Mutational analysis of a minibinder against a Nocardia hemerythrin-like protein

The starting design was a 70-residue, three-helix minibinder, modelled with its first two helices and its N-terminal loop lying against a helical face of a hemerythrin-like domain-containing protein from Nocardia. All structures and mutational effects were computed, the effects from scoring of the interface, and none was measured experimentally.

Target sequence: MSERDVAMMYAAHDAFRRDLRALTAAPDRERWTQFRTQLSVHHTAEDVVLWPSLRRRGVDARLVEQMAAEHDRIDPLLAQVNRTFDTAGPDAARPTLVALSELLHNHLRHEEQETLPLINDREWSLLDREMRRRIGLRGIRSYYSWLLRDIEGERRRKVLTTIPRPLRLVIS

Starting design: MDDDITREDFRFLSRRFARLYATIEPFGGRHPFDRAYLRGWARTLEVIGRRFPEDARRADRLLRRARRLR

Structure prediction before any mutation:
Amino acid sequence: MSERDVAMMYAAHDAFRRDLRALTAAPDRERWTQFRTQLSVHHTAEDVVLWPSLRRRGVDARLVEQMAAEHDRIDPLLAQVNRTFDTAGPDAARPTLVALSELLHNHLRHEEQETLPLINDREWSLLDREMRRRIGLRGIRSYYSWLLRDIEGERRRKVLTTIPRPLRLVIS
Amino acid sequence: MDDDITREDFRFLSRRFARLYATIEPFGGRHPFDRAYLRGWARTLEVIGRRFPEDARRADRLLRRARRLR
């Protein structure tokens, strides 16, 4: 098991929860743009490499179907927030953001409790490579800044340990 | 990229993309965020589809049909 990959996954999930709390309390275009960008990378990487690998291994076909279906249910809410921000402004999106927050919190918990323990070392490596490919060199500073936003002290240091050393110097 | 990805996986991902497109399109399908998301998916399918050219041509037709139907 790769402790770094597991820690990075939880750091990303914590950042999603942080953003959902902030967005439901005070809808904001800048935070929404960052959140939506990072969620898209995360979910697409899971859809493309992780769910197919778990399915091929036959670990738990029903669970994999549930994970994919949960992504399907989240997608229309994401599109609805985008449209509402453009047509009626951020505050008008609050009811959709609340609904999104409920679905995504449940999804993240479900994934953490049931799916993450089933991921093997090869699959962690596949997911890491796919995530890095989609983030790219141009997005790496933005990604890690997003992970570290609004955290300080021991929590910040814990997240920093999941970041490769050369990159810690660039974002510090 | 997962070297073990199969033709069945590519077909599954193509159907996922078709559902995603159908989900986003009623919300004005051309929103910059939605376009970027769909482009990312399309690029992903293009890369994987190089390994499965016959299925890639079929997936392309399916996406065109989904656009026309709304």
């Amino acid at each position: 098991m790769s402790e770094r990959d597991v820690a990075m996954m939880y750091a990303a999930h914590d950042a999603f929860r942080r953003d959902l709390r902030a967005l439901t309390a005070a809808p904001d275009r800048e935070r929404w743009t960052q959140f939506r960008t990072q969620l898209s990378v995360h979910h697409t990487a899971e859809d493309v490499v992780l769910w197919p690998s778990l399915r091929r291994r036959g670990v738990d076909a029903r669970l994999v179907e549930q994970m994919a279906a949960e992504h399907d249910r989240i997608d229309p809410l994401l599109a609805q927030v985008n449209r509402t921000f453009d047509t009626a402004g951020p505050d008008a999106a609050r009811p959709t953001l609340v609904a999104l927050s409920e679905l995504l919190h449940n999804h993240l918990r479900h994934e953490e409790q049931e799916t993450l323990p089933l991921i093997n070392d090869r699959e962690w490596s596949l997911l890491d490579r796919e995530m890095r490919r989609r983030i790219g060199l141009r997005g790496i500073r933005s990604y890690y800044s997003w992970l570290l936003r609004d955290i300080e002290g021991e929590r910040r240091r814990k997240v920093l340990t999941t970041i490769p050393r050369p990159l810690r110097l660039v974002i510090s | 990229m997962d070297d073990d990805i199969t033709r069945e996986d590519f077909r599954f991902l193509s159907r996922r993309f078709a559902r995603l497109y159908a989900t986003i399109e009623p919300f004005g399908g051309r929103h910059p965020f939605d376009r970027a998301y769909l482009r990312g998916w399309a690029r992903t399918l293009e890369v994987i589809g190089r390994r499965f050219p016959e299925d890639a041509r079929r997936a392309d037709r399916l996406l065109r049909r989904a656009r026309r139907l709304r």

In the starting model, R16 and R19 on binder helix 1 faced an acidic patch formed by target D47, D72 and D75, while binder L13, W41 and T44 gathered around target V48. At one end, binder D2, D4 and D9 paired with target arginines. At the other, binder F27, F33 and Y37 rested on the target helices, and H31 and D34 met target N82. Each variant was made from, and compared with, the best design up to that point, termed the template. All mutations were in the binder.

The double mutation D2M and D4W, in the N-terminal loop, was computed to be strongly unfavorable. D2 had formed salt bridges with target R56 and R122 and leaned on L126, whereas M2 lay against target V48. W4 exchanged the salt bridge from D4 to target R122 for packing against R56 and L126 and a backbone hydrogen bond to R56. The new contacts apparently did not repay the lost charge pairing, although the effects of the two mutations could not be separated.

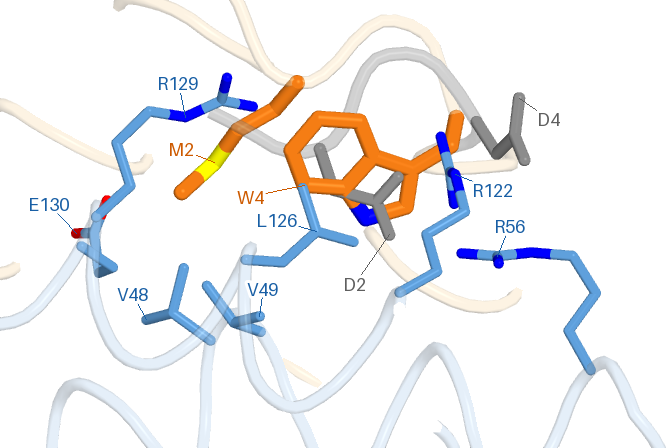
D2M and D4W near target V48, R56, R122 and L126, with old side chains in gray, new ones in orange and target residues in blue. Dashes in these pictures mark polar contacts in a single prediction; some don't hold up in repeat predictions, and the text doesn't count them.

The L20I variant, altered in helix 1, scored above the template. Leucine had rested against target D75, which isoleucine only grazed. However, binder R16 gained packing against target D47 and H71, and binder F12 reached target A68. The benefit may therefore have been indirect, with the β-branched side chain letting nearby parts of the helix settle more closely on the target. L20I was carried forward.

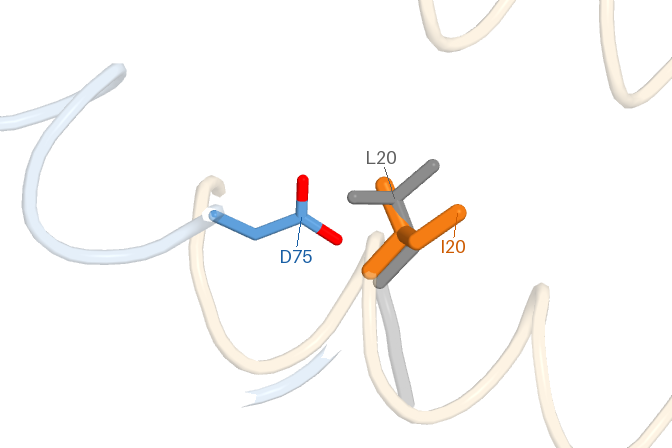
L20I beside target D75.

R16Y, one turn earlier in helix 1, scored far below the new template. The arginine had made salt bridges with target D47, D72 and D75 while lying along D47 and H71. With tyrosine, the binder could not be placed reliably on the target. A neutral aromatic ring cannot balance a cluster of carboxylates as a guanidinium group can, which probably accounted for the loss.

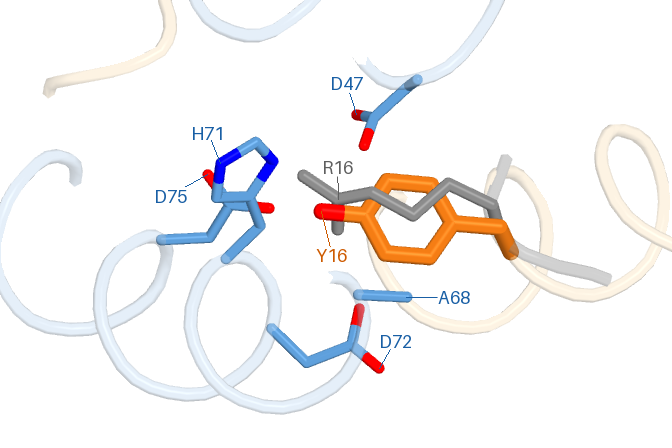
R16Y laid onto the template's pose, among target D47, H71, D72 and D75.

Combining L13A and I20A in helix 1 was computed to be highly unfavorable. In the template, L13 had covered part of target V48 and I20 had made marginal contact with target D75, but the variant yielded no dependable binding mode. Shortening both side chains presumably removed nonpolar bulk that seated the helix. Neither mutation was examined alone.

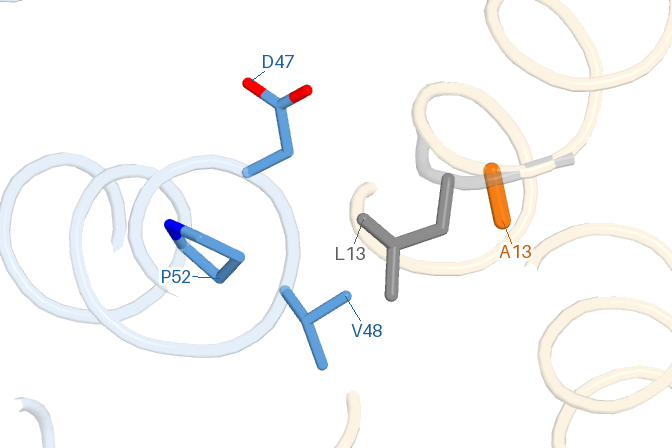
L13A with target D47, V48 and P52.

A variant carrying R16F in helix 1 and T44L in helix 2 scored far below the template. Its position on the target was uncertain, so only the former contacts could be interpreted. Phenylalanine lacked the charge with which R16 had engaged the acidic patch. Leucine might have sat against target V48 as binder T44 did, but it had no hydroxyl to keep the hydrogen bond to target R134. The result resembled that of R16Y, leaving any added cost of T44L unknown.

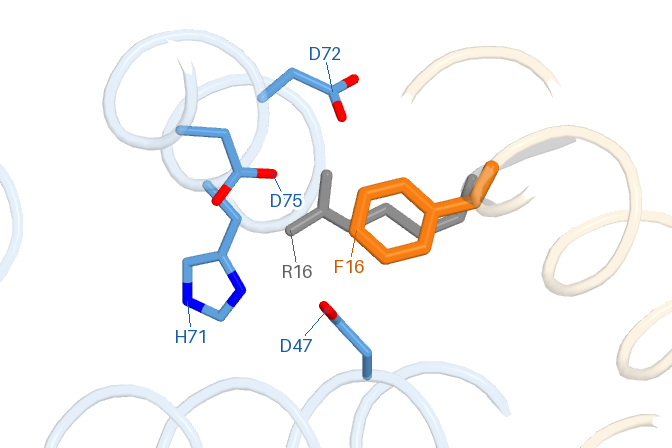
R16F superimposed on the template's pose, with target D47, H71, D72 and D75.

For D9N with L13N, both in helix 1, the computed effect was strongly unfavorable. D9 had formed salt bridges with target R55 and R56 and lain against P52 and R56, while L13 had contacted target V48. No trustworthy complex was predicted for the variant. Asparagine kept roughly the shape of the aspartate without its charge, and replaced the leucine with a polar amide, so either change could have weakened the fit.

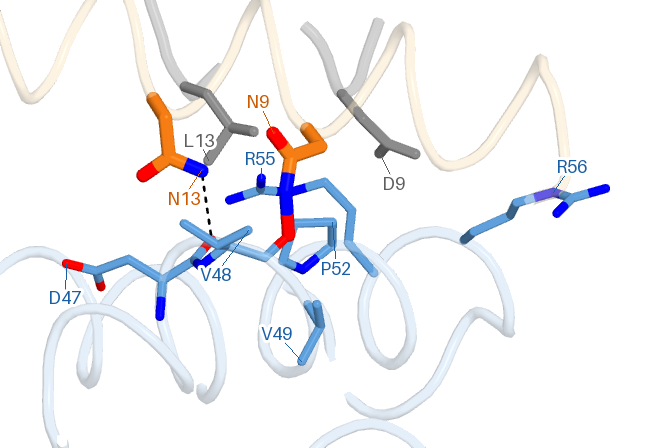
D9N and L13N near target V48, P52, R55 and R56.

The helix 1 mutations R16K and I20M together scored below the template. K16 kept the salt bridges to target D47, D72 and D75 and the packing against D47, but not the contact with H71. M20, like isoleucine, scarcely reached target D75. Packing was also lost between binder F12, L13 and R19 and target A68, V48 and D72, respectively. The penalty was milder than in the variants with an aromatic residue at position 16, suggesting that positive charge preserved part of the interaction. The remaining deficit could have come from either mutation.

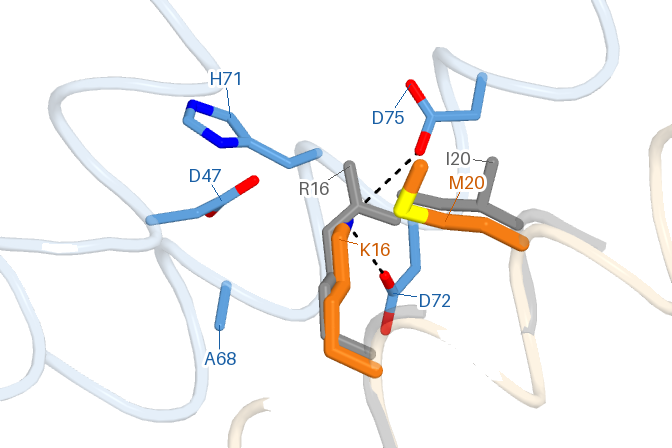
R16K and I20M facing target D47, H71, D72 and D75.

F12D in helix 1, paired with D34F in helix 2, was computed to be very unfavorable. F12 had rested on target A68 and D34 had hydrogen-bonded to target N82, whereas the variant could not be positioned with confidence. Plausible causes were a new carboxylate close to the target's acidic patch and a bulky ring in place of a hydrogen-bonding group.

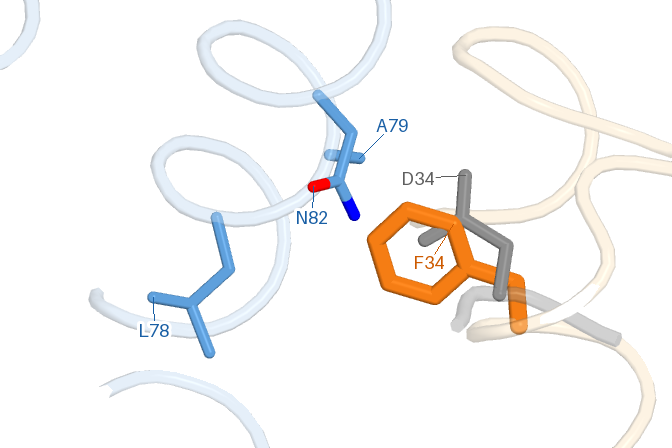
D34F next to target L78, A79 and N82.

With D2Y and I5H in the N-terminal loop, the design scored above the template. Position 2 gave up its salt bridges to target R56 and R122 and its contact with L126. Instead, Y2 lay across target V48, V49 and E130 and hydrogen-bonded to E130 and R133. H5 formed a hydrogen bond to the backbone of target V48, where I5 had only brushed V48 and R56. Tyrosine seemed well suited to this mixed surface, offering a ring to the valines and a hydroxyl to their charged neighbors, but the gain belonged to the pair. Unlike the D2M and D4W variant, this one also retained D4. Both mutations joined L20I in the template.

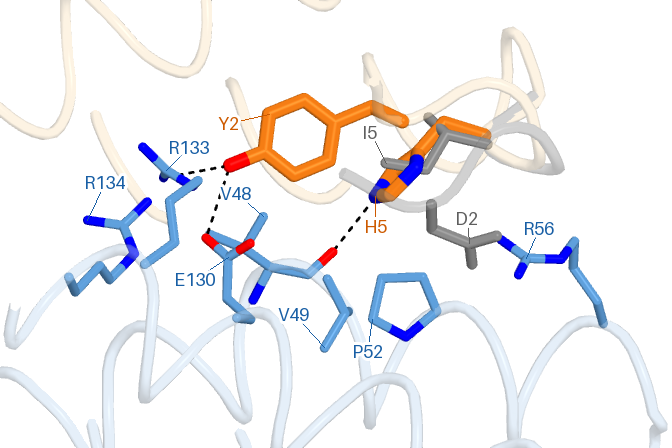
D2Y and I5H among target V48, V49, R56, E130 and R133.

The combination of D9G and F12I in helix 1 scored far below this template. G9 made no persistent contact, whereas D9 had touched target P52 and formed a salt bridge with R56. F12 had by then spanned target W51, R55 and A68, of which I12 retained only R55. Binder L13 and T23 also lost their packing against target V48 and D75, respectively. The missing charge, the smaller side chains and the flexibility of glycine within a helix may all have contributed.

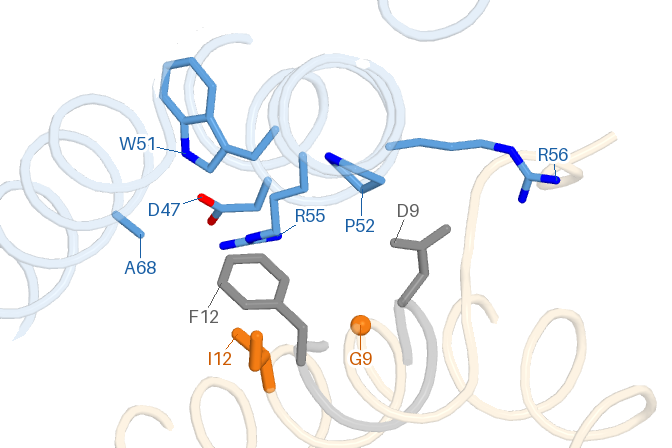
D9G and F12I with target W51, P52, R55, R56 and A68.

H31A, in the loop after helix 1, and A59V, in helix 3, were together computed to be about neutral. H31 had lain against target N82, while A31 made only glancing contact with D86, and binder F27 gained a contact with target Q80. Position 59 had no stable contact with the target as either residue. The histidine thus appeared dispensable in this setting, and the template was left unchanged.

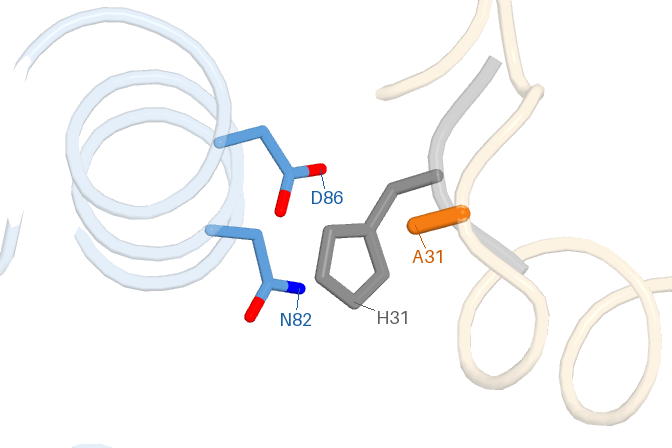
H31A near target N82 and D86.

Introducing F12N along with the reversion I20L, both in helix 1, gave a variant that scored roughly level with the template. N12 merely skimmed target R55, in place of the phenylalanine's packing against W51, R55 and A68. L20 regained its contact with target D75, and binder R16 lost its packing against target D47 and H71, mirroring the changes seen with L20I. Binder Y37 gained a hydrogen bond to target T44. The contacts did not readily explain why the losses cost so little, but the ring at position 12 was evidently not essential here. Neither mutation was retained.

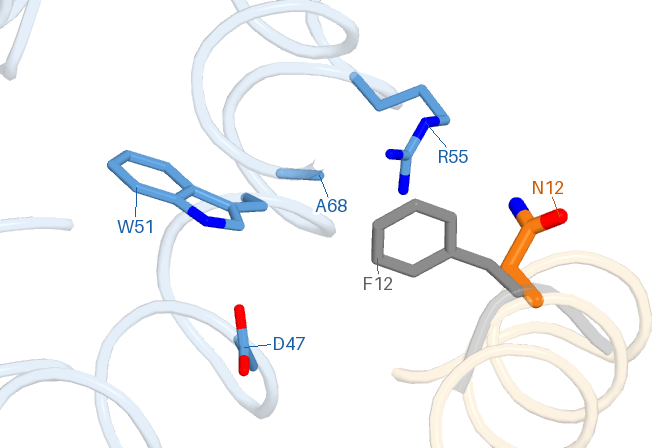
F12N alongside target D47, W51, R55 and A68.

The pair P26A in helix 1 and D60A in helix 3 was computed to be favorable. Neither position made lasting contact with the target before or after mutation. Elsewhere, binder F27 gained packing against target P76 and Q80, and binder Y37 gained a hydrogen bond to target T44. Proline lacks the backbone amide hydrogen used in helical hydrogen bonding, so its removal may have regularized the end of helix 1 and seated the adjacent F27 better. A contribution from D60A could not be excluded. Both mutations were carried forward.

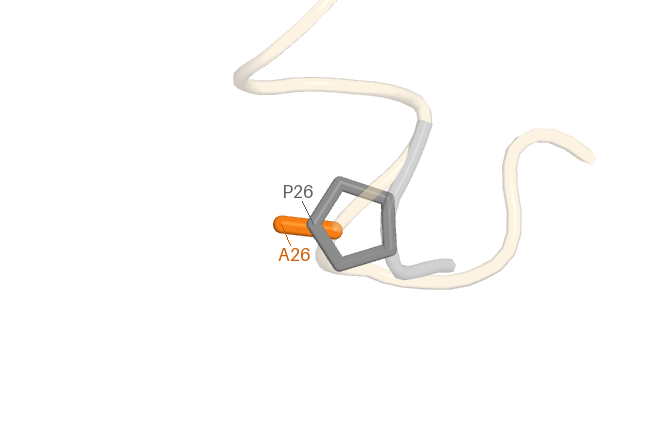
P26A, with no target residue close enough to be drawn.

Against the updated template, D9N with F12S in helix 1 was computed to be strongly unfavorable. N9 still touched target P52 but lost the salt bridges to R55 and R56 and the packing against R56. S12 hardly reached target R55, where F12 had covered W51, R55 and A68. Contacts from binder M1, T23 and Y37 to target R133, D75 and T44, respectively, also disappeared. Since a small polar residue at position 12 had been tolerated alongside I20L, the loss of charge at position 9 was the likelier cause, though it was not isolated.

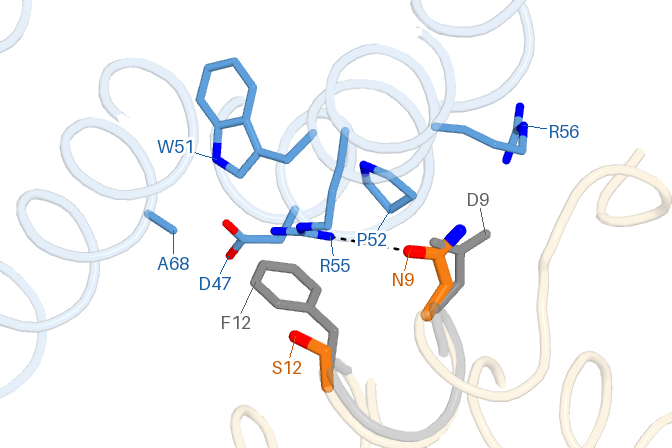
D9N and F12S near target W51, P52, R55, R56 and A68.

The variant with D4S in the N-terminal loop and I20P in helix 1 scored far below the template. S4 lost the salt bridge to target R122 and only grazed R56, while P20, like I20, had minimal contact with target D75. Binder F12 gained packing against target P52, but binder T23, F27 and Y37 lost contacts with target D75, P76 and T44, respectively. These losses beyond position 20 were consistent with proline distorting the helix, and the missing salt bridge may have added to the cost.

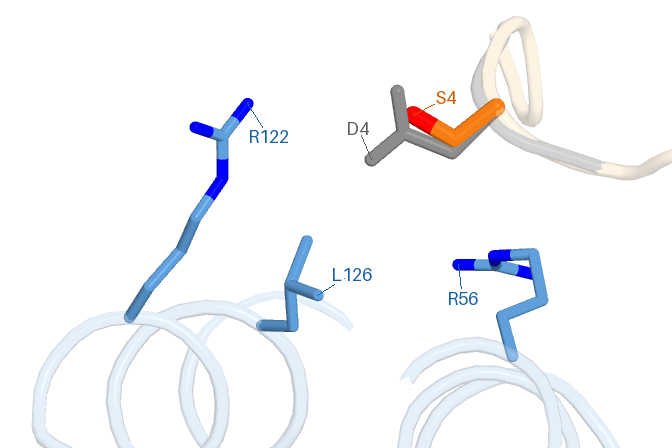
D4S with target R56, R122 and L126.

The best design overall carried D2Y, I5H, L20I, P26A and D60A. It scored far above the starting design, and its interface was predicted with confidence.

Final design: MYDDHTREDFRFLSRRFARIYATIEAFGGRHPFDRAYLRGWARTLEVIGRRFPEDARRAARLLRRARRLR

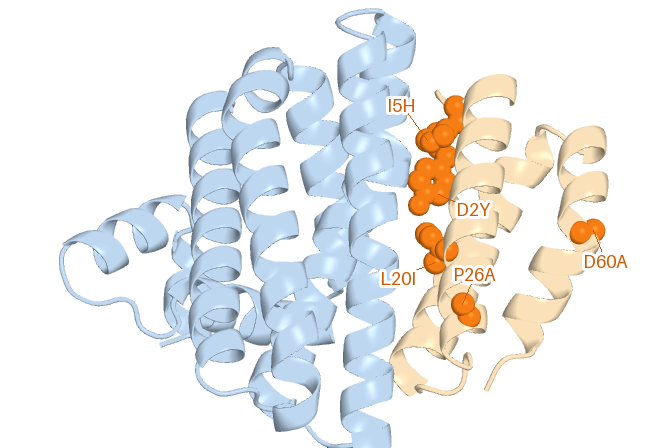
The whole final complex, with the target in pale blue, the binder in pale orange and the side chains that differ from the start as orange spheres.

Taken together, the predictions favored a binder that matched both charged regions of this target: arginine at position 16, accompanied by R19, for the patch of target D47, D72 and D75, and aspartates at positions 9 and 4 for target R55, R56 and R122. The evidence was most direct for R16, since the aspartates were changed only in pairs of mutations. Around target V48, the preferred designs kept a nonpolar L13 and added Y2 and H5, which together supplied packing and hydrogen bonds. Binder F27, F33, Y37 and W41 provided further aromatic packing but were never varied, and the hydrogen-bonding D34 and T44 were not varied alone.

The predictions also favored an uninterrupted helix 1, with isoleucine at position 20 (leucine was tolerated alongside F12N) and alanine at position 26, introduced with D60A. H31, and in one context F12, could be replaced at little computed cost. They disfavored variants that placed an aromatic ring at position 16, removed the charge at position 4 or 9, made position 13 small or polar, combined an acidic residue at position 12 with a bulky one at position 34, or put glycine or proline into helix 1.